The target is a GRAM domain-containing protein from Shewanella, and the sequence shown may be one domain of it.

Target: MQEAPIKSSVATSQNGVARADGKLSVTEHLICFSPYNKTLGLGPYELQRKDIAKVEQCWGKGGGILPVTSDAIKITLVDGSVYQFILASPQEWVNLLNH

The starting binder is a 92-residue helical minibinder.

Starting binder: QSLGLRLSSRLTRLLMELMNELAGIDEAAIIEMSDEDMEWIMGRYRDRVIGFAAFYLKNPNPERRRAAAAIFEAVLRRQFEVRRRYFRRRAQ

This is the structural model for those sequences.
């Protein structure tokens, strides 16, 4: 699906100890994550914005263990699934995704 | 003492792991990545080294942790720049 991006930034998807660097973008209807290295097991993701239950700021983790990066967002979908992205200016993303 | 040697070996293995992750970034992404995006990613690698040294190796000296991270960042940045120049030449 090809919609013009409203916001796009480098981000790191994190899930426990697993992480993948990539590009996170937001369009009118979608949140898309495209990993730069597809062998790391996180993404690509294509999420419907209408399915978002909650977006909040959370900790990014260095080495998967120690919280040495403070700036991440957590997206919780209505089905309970959770996606976390380390990125710059997390409040801007939270504001955008909550409208 | 032997912990000191293992600290060196564990940091070397971490560097190799990070170099392999960087080597797996696909050609299109590395060609088109902006300098700002690259700098952000290098910061993430720096944070991983600091966290690894602090938590896993229990290194109490923050200056040494930062020094190791700076060395890792310099190596990874050079690898990235070499790869980007190579792929950009191939793509014309």
């Amino acid at each position: 699906m090809q919609e013009a991006p409203i916001k796009s930034s480098v981000a790191t998807s994190q899930n426990g100890v697993a992480r993948a660097d990539g590009k996170l973008s937001v369009t009118e209807h979608l949140i898309c994550f495209s990993p730069y290295n597809k062998t790391l097991g996180l993404g690509p993701y294509e999420l419907q914005r209408k399915d978002i239950a909650k977006v909040e700021q959370c900790w990014g983790k260095g080495g998967g263990i120690l919280p040495v990066t403070s700036d991440a967002i957590k997206i919780t979908l209505v089905d309970g699934s959770v996606y976390q992205f380390i990125l710059a200016s997390p409040q801007e993303w939270v504001n955008l995704l909550n409208h | 003492q032997s912990l000191g040697l293992r600290l060196s070996s564990r940091l070397t293995r971490l560097l190799m792991e990070l170099m392999n992750e960087l080597a797996g970034i696909d050609e299109a992404a590395i060609i088109e990545m902006s300098d700002e995006d690259m700098e952000w990613i290098m910061g993430r690698y720096r944070d991983r080294v600091i966290g690894f040294a602090a938590f896993y190796l229990k290194n109490p000296n923050p200056e040494r942790r930062r020094a190791a991270a700076a060395i890792f960042e310099a190596v990874l940045r050079r690898q990235f720049e070499v790869r980007r120049r190579y792929f950009r030449r191939r793509a014309q």

The site combines strands and loops. Target strand residues S9, V10, A11, T12 and I86, with L87 and A88 in a loop, offer a mostly hydrophobic surface. R19, D21 and K23 add charge on neighbouring strands. Loop residues Y36 and N37 form one edge, and the loop stretches G63 to L66 and T69 to S70 form another.

Structures and outcomes alike are computed, not measured: each verdict reflects how a structure prediction model rates the variant's interface. The incumbent is the best design so far, and every trial starts from it.

## Trial 1: A29S and D47N

Do A29S and D47N, made together, strengthen or weaken the complex with the target?

The pair is predicted to weaken it. In the incumbent, binder A29 on helix 2 rests against target Y36, and D47 on helix 3 lies against target V68. The variant's placement is too uncertain to show what replaces those contacts. Serine's added polarity may suit the aromatic face of Y36 less well, but the two substitutions are not separated. The incumbent stays.

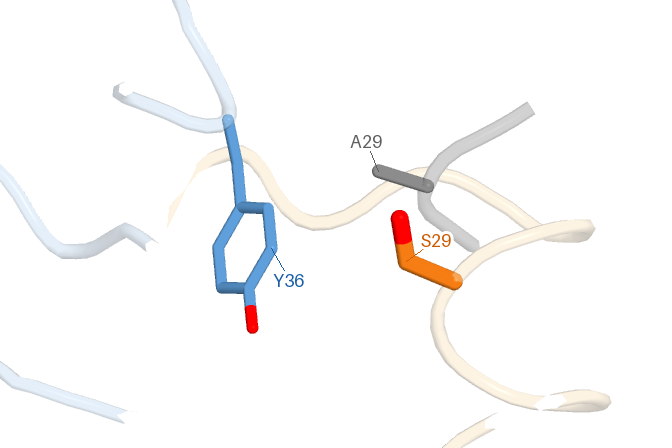
Close-up of A29S near target residue Y36, with the old side chain gray, the new one orange and the target's residues blue. Here and below, any dashes link polar atoms that lie close in one sampled model; only those that persist from model to model count as bonds in the text.

## Trial 2: I41M

True or false: the I41M variant is predicted to bind the target less tightly than the incumbent does.

True; the model expects looser binding. I41 sits on helix 3 and nestles against target V10, D21 and Y36. The methionine variant has no placement reliable enough to compare. Both side chains are hydrophobic, so lost greasiness is a poor explanation; methionine's longer, unbranched shape may simply fit less well. The incumbent stays.

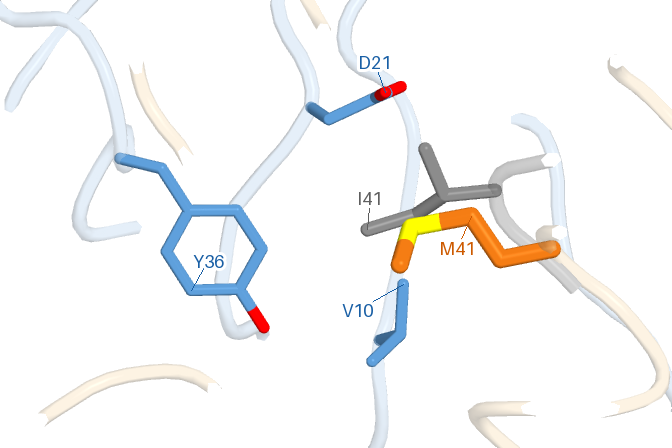
Close-up of I41M, with target residues V10, D21 and Y36.

## Trial 3: Q79Y

Determine whether predicted binding rises after Q79Y.

Yes, it rises, and Q79Y is carried forward. Yet residue 79, on helix 4, has no steady contact with the target before or after. What changes is the modelled pose. The backbone of binder N20 gains an H-bond to target N37, while E21 packs against target A20 and its side chain H-bonds to the backbone of target D21. In exchange, E21's backbone H-bond to N37, D26's backbone H-bond with Y36 and D37's salt bridge with K23 all disappear. These mixed changes don't explain the gain.

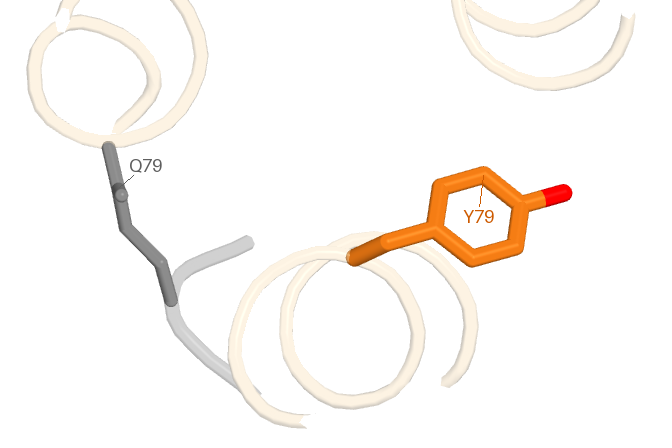
Close-up of Q79Y, with the old binder laid onto the new pose; no target residue is close enough to be drawn.

## Trial 4: G24R and W40F

Give me a call on G24R with W40F: keep, cut, or indifferent?

Cut; predicted binding worsens by a large margin. G24, near the end of helix 1, only grazes target Y36 and N37. W40, on helix 3, covers much more, lying against V10, I86, L87 and A88. No trustworthy pose shows the new contacts. Phenylalanine is aromatic too but smaller, so it may cover less of that hydrophobic surface. The long, charged arginine could equally be at fault. The incumbent stays.

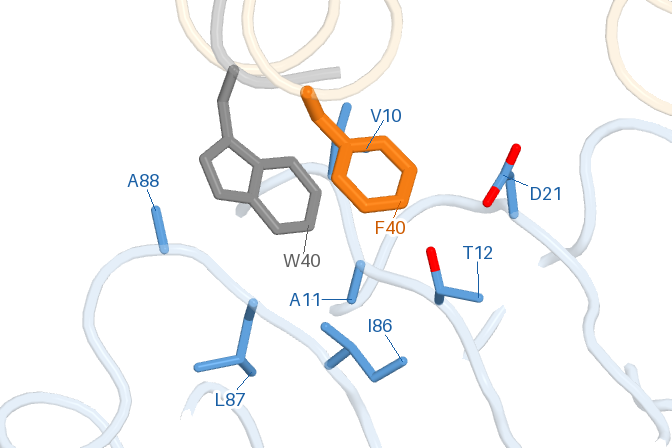
Close-up of W40F, laid onto the earlier design's pose, with target residues including V10, A11, I86, L87 and A88.

## Trial 5: A29V

Tighter or looser predicted binding after A29V?

Looser, and by a wide margin. This substitution stands alone, so the loss belongs to it. A29 rests on target Y36 from helix 2, and the valine variant has no dependable pose. Valine is hydrophobic but bulkier, so crowding near Y36 is a plausible cause. The incumbent keeps its alanine.

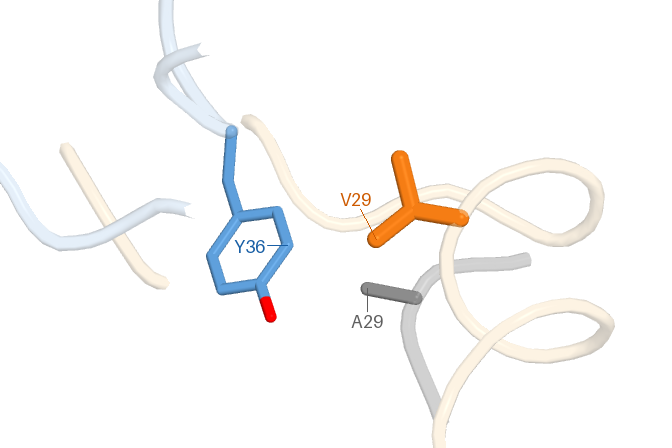
Close-up of A29V beside target residue Y36.

## Trial 6: E21R, Y45G and R48I

Do E21R, Y45G and R48I together strengthen or weaken the complex?

They are predicted to weaken it greatly. Binder E21, on helix 1, packs against target A20 and D21, and its side chain H-bonds to the backbone of D21 despite the like charge nearby. Y45, on helix 3, H-bonds to target D21, while R48 has no steady contact at this stage. The variant's pose is unreliable. Glycine has no side chain with which to replace tyrosine's interaction, which may contribute, but the three substitutions cannot be ranked. The incumbent stays.

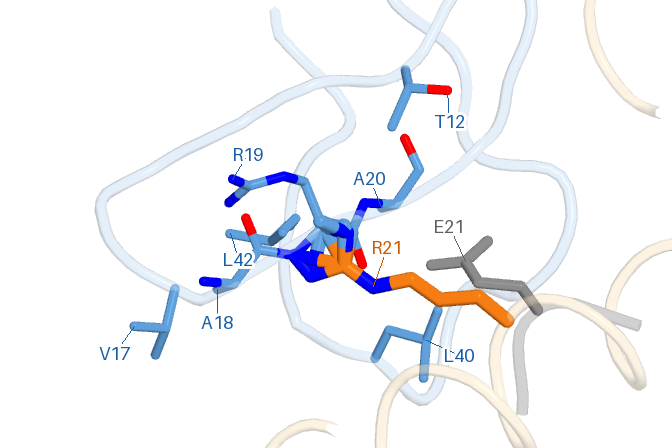
Close-up of E21R, with target residues including R19, A20 and L40.

## Trial 7: E21D and G24A

True or false: the variant carrying E21D and G24A is predicted to bind less tightly than the incumbent.

False; it is expected to bind more tightly, and both substitutions are carried forward. On helix 1, binder D21 remains near the like-charged target D21 but gives up glutamate's packing and H-bond. Meanwhile A24 packs against target Y36 and N37, which glycine merely grazed. F52 also gains contact with I65, while N20 loses its backbone H-bond to N37. Alanine's small hydrophobic side chain is a reasonable source of the gain, though the pair is untested apart.

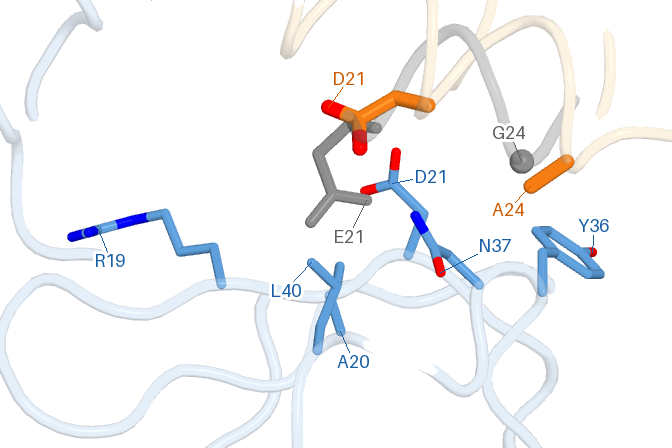
Close-up of E21D and G24A, with target residues including A20, D21, Y36 and N37.

## Trial 8: D21R, A29W and M33Y

Determine whether predicted binding rises after D21R, A29W and M33Y.

No, it falls sharply. Binder D21 faces the like charge of target D21, A29 packs on Y36, and M33, in the loop before helix 3, touches V10 and Y36. The replacements have no reliable pose. Arginine would bring opposite charge to target D21, yet the set still fails. Tryptophan's bulk at 29 is a plausible culprit, in line with the valine result, but it isn't isolated. The incumbent stays.

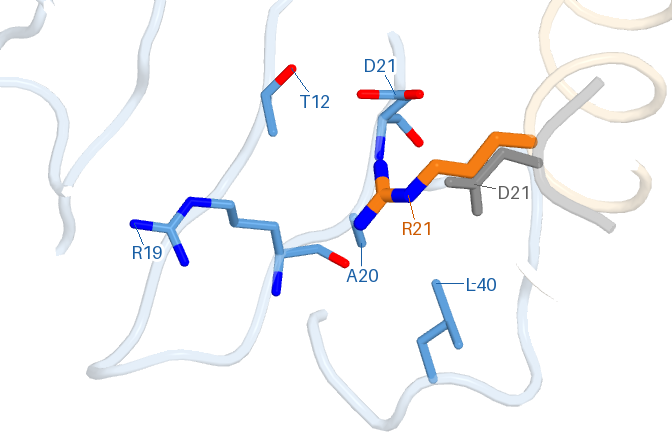
Close-up of D21R, laid onto the earlier design's pose, with target residues including R19, A20 and D21.

## Trial 9: I25L, D37E and I41A

Give me a call on I25L, D37E and I41A: keep, cut, or indifferent?

Cut; the model expects much weaker binding. I25, in the loop after helix 1, just brushes target Y36. On helix 3, D37 packs against S9 and V10 and its side chain H-bonds to the backbone of V10, where I41 also packs. The new contacts cannot be read with confidence. Alanine offers less hydrophobic surface to V10, one possible reason among three substitutions. The incumbent stays.

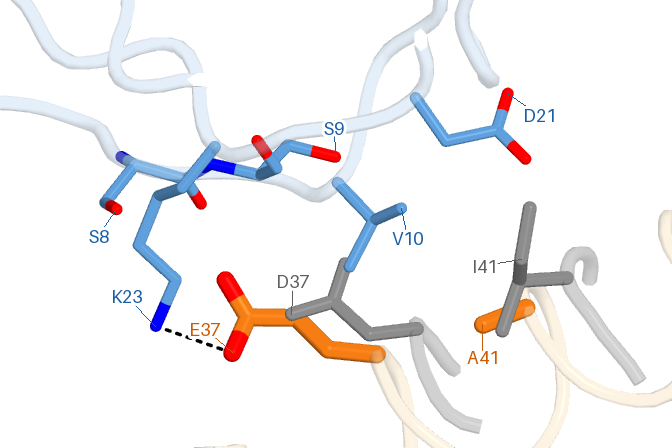
Close-up of D37E and I41A, with target residues including S9, V10, D21 and K23.

## Trial 10: R48I and F55Y

Tighter or looser predicted binding after R48I and F55Y?

Looser, by a large margin. Both residues are on helix 3. R48 lies along target L66, but I48 only skims V68. F55 packs on I65, while Y55 has no steady contact. L14 and F52 also leave I65; binder D21 gains packing on target D21. Tyrosine's added hydroxyl may be less at home beside hydrophobic I65, though R48I shares the blame. The incumbent stays.

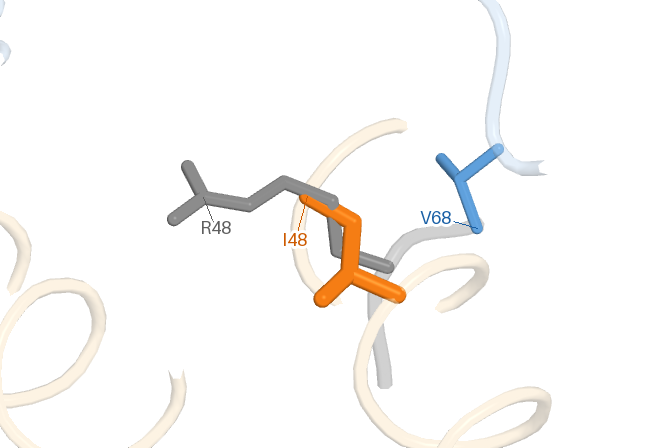
Close-up of R48I, with the old binder laid onto the new pose, near target residue V68.

## Trial 11: D21H, W40F and R48Q

Do D21H, W40F and R48Q together strengthen or weaken the complex?

They are predicted to weaken it severely. Binder H21 does gain a side-chain H-bond to the backbone of target R19, and R44 gains a salt bridge with target D21. Against that, F40 keeps I86, L87 and A88 but loses V10 and A11, Q48 trades L66 for a faint touch on G62, and F52 leaves I65. Phenylalanine's smaller size may account for the reduced coverage at 40, but the overall loss is shared. The incumbent stays.

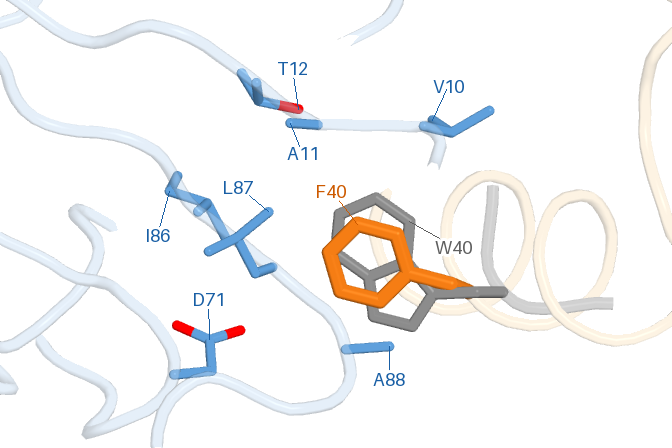
Close-up of W40F, with target residues including V10, A11, I86, L87 and A88.

## Trial 12: M33H and F52W

True or false: the variant with M33H and F52W is predicted to bind less tightly than the incumbent.

True, and much less tightly. M33 packs on target V10 and Y36, and F52, on helix 3, packs on I65. Neither replacement has a pose worth interpreting. Histidine is more polar than methionine, a possible mismatch with V10, but tryptophan's extra size may matter as well. The incumbent stays.

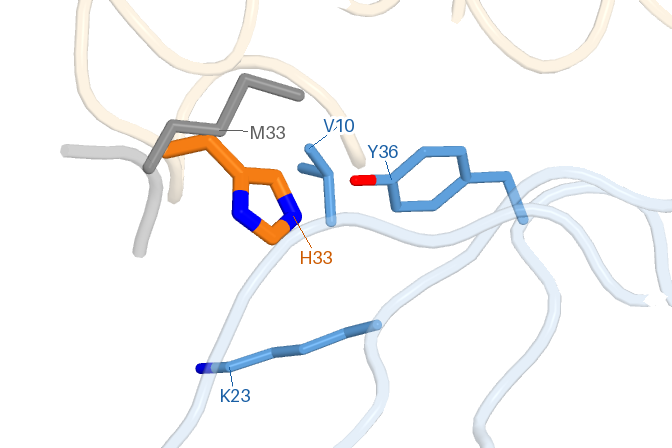
Close-up of M33H, with target residues V10, K23 and Y36.

## Trial 13: R48S

Determine whether predicted binding rises after R48S.

No, it falls a long way, and here the substitution acts alone. R48 packs along target L66; S48 has no steady contact, and F52 also loses I65. Serine is much shorter, so it probably cannot cover L66 as arginine does. The incumbent keeps R48.

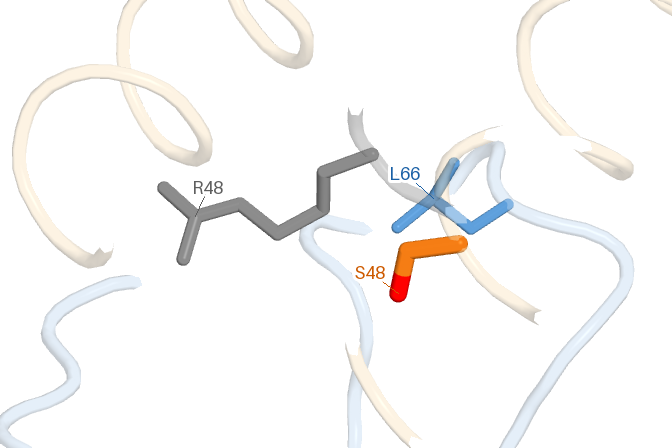
Close-up of R48S near target residue L66.

## Trial 14: R10E, F52L and Y56M

Give me a call on R10E, F52L and Y56M: keep, cut, or indifferent?

Keep; predicted binding improves, and all three join the incumbent. E10, on helix 1, now packs on target I65, where R10 had no steady contact. L52 gives up F52's contact with I65, and residue 56 touches nothing steadily in either version. One contact gained and one lost don't explain the improvement, and no single substitution can claim it.

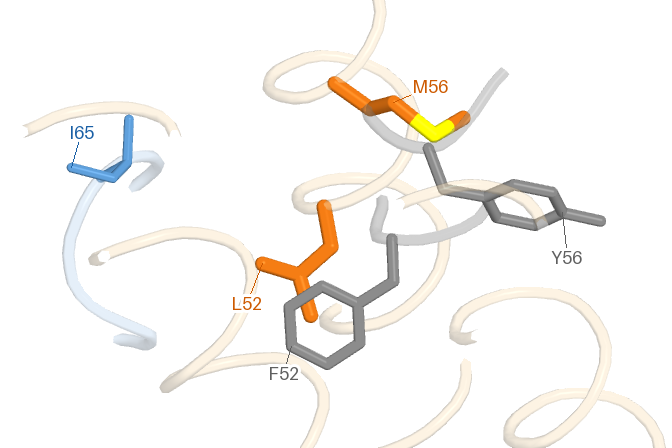
Close-up of F52L and Y56M, with target residue I65.

## Trial 15: I25Y, D37Y and F55Y

Tighter or looser predicted binding after I25Y, D37Y and F55Y?

Looser, very much so. I25 packs on target Y36, D37 packs on S9 and V10 with a side-chain H-bond to V10's backbone, and F55 packs on I65. The variant's pose is too doubtful to show what survives. Tyrosine is far larger than aspartate and lacks its charge, so position 37 is a plausible weak point, though not a proven one. The incumbent stays.

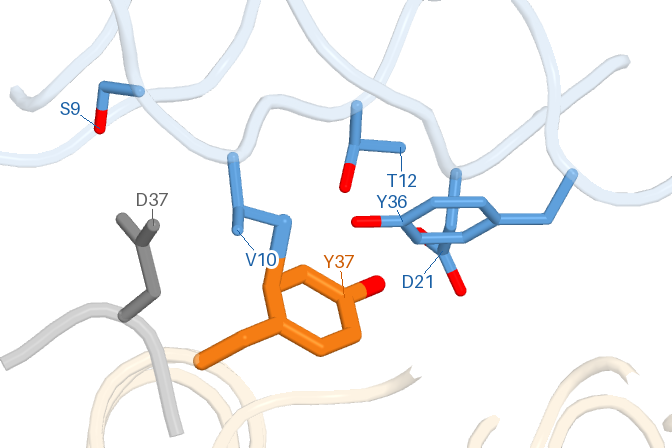
Close-up of D37Y, with target residues including S9, V10, D21 and Y36.

## Trial 16: L14K, E32D and P60L

Do L14K, E32D and P60L together strengthen or weaken the complex?

They are predicted to strengthen it, and all three are carried forward. K14, on helix 1, packs on target I65, which L14 barely reached, although it sits near the like charge of R19. D32, on helix 2, gains a salt bridge and a backbone H-bond to K23, which E32 only brushed. Residue 60 has no steady contact either way. Opposite charges at D32 and K23 offer a sensible partial reason, but the substitutions are not separated.

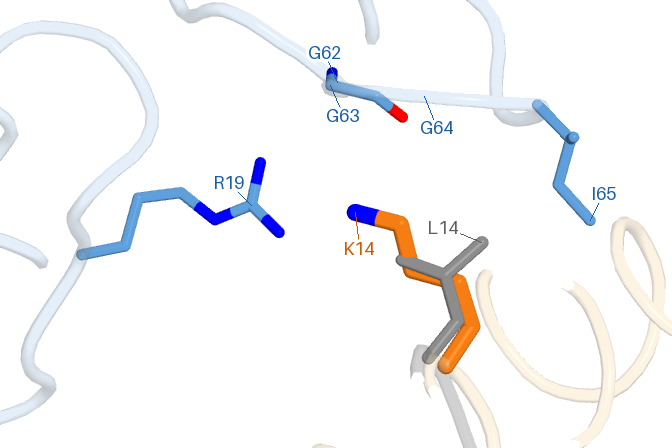
Close-up of L14K, with target residues including R19, G63 and I65.

## The final design

The last incumbent is the overall best, predicted to bind far better than the start. It carries R10E, L14K, E21D, G24A, E32D, F52L, Y56M, P60L and Q79Y.

Final binder: QSLGLRLSSELTRKLMELMNDLAAIDEAAIIDMSDEDMEWIMGRYRDRVIGLAAFMLKNLNPERRRAAAAIFEAVLRRYFEVRRRYFRRRAQ

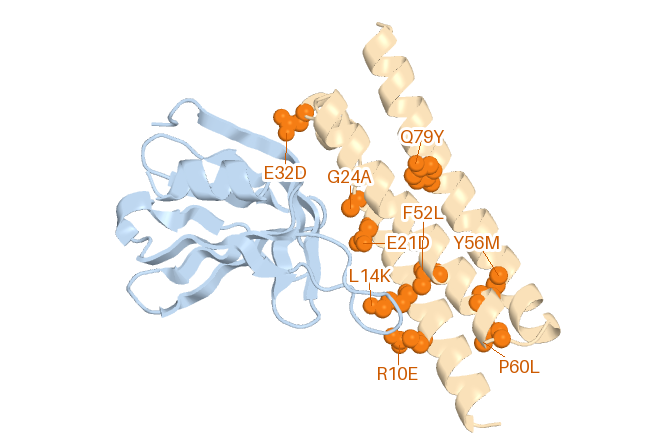
The whole final complex, with the target pale blue, the binder pale orange and the side chains that differ from the start shown as orange spheres.

## What this target wants from a binder

The predictions favor a helix 3 that covers the hydrophobic strands. W40 spans V10, A11, I86, L87 and A88, and phenylalanine there appears only in losing combinations. I41 suits V10: methionine alone loses, and alanine loses in company. D37 pairs packing with an H-bond to V10's backbone; the larger glutamate and tyrosine both sit in losing sets.

Farther along, R48 needs length to lie along L66. Serine alone costs a great deal, and isoleucine and glutamine fare badly in company. F55 favors a plain aromatic ring against I65, since tyrosine fails there twice, always with partners. At 52, leucine belongs to a winning set and tryptophan to a losing one.

Near Y36, keep residue 29 small: valine alone is strongly unfavorable, and serine and tryptophan lose in combinations. Alanine at 24 looks helpful, and M33 looks worth keeping, both with the doubt that shared trials bring. An acid at 32 suits K23. An acid at 21 also seems tolerated beside target D21, whereas arginine and histidine there occur only in losing sets.

So avoid bulk against Y36, shortened side chains over L66, and polar replacements at hydrophobic contacts. Q79Y, which improves the prediction without touching the target, is a reminder that contacts don't tell the whole story.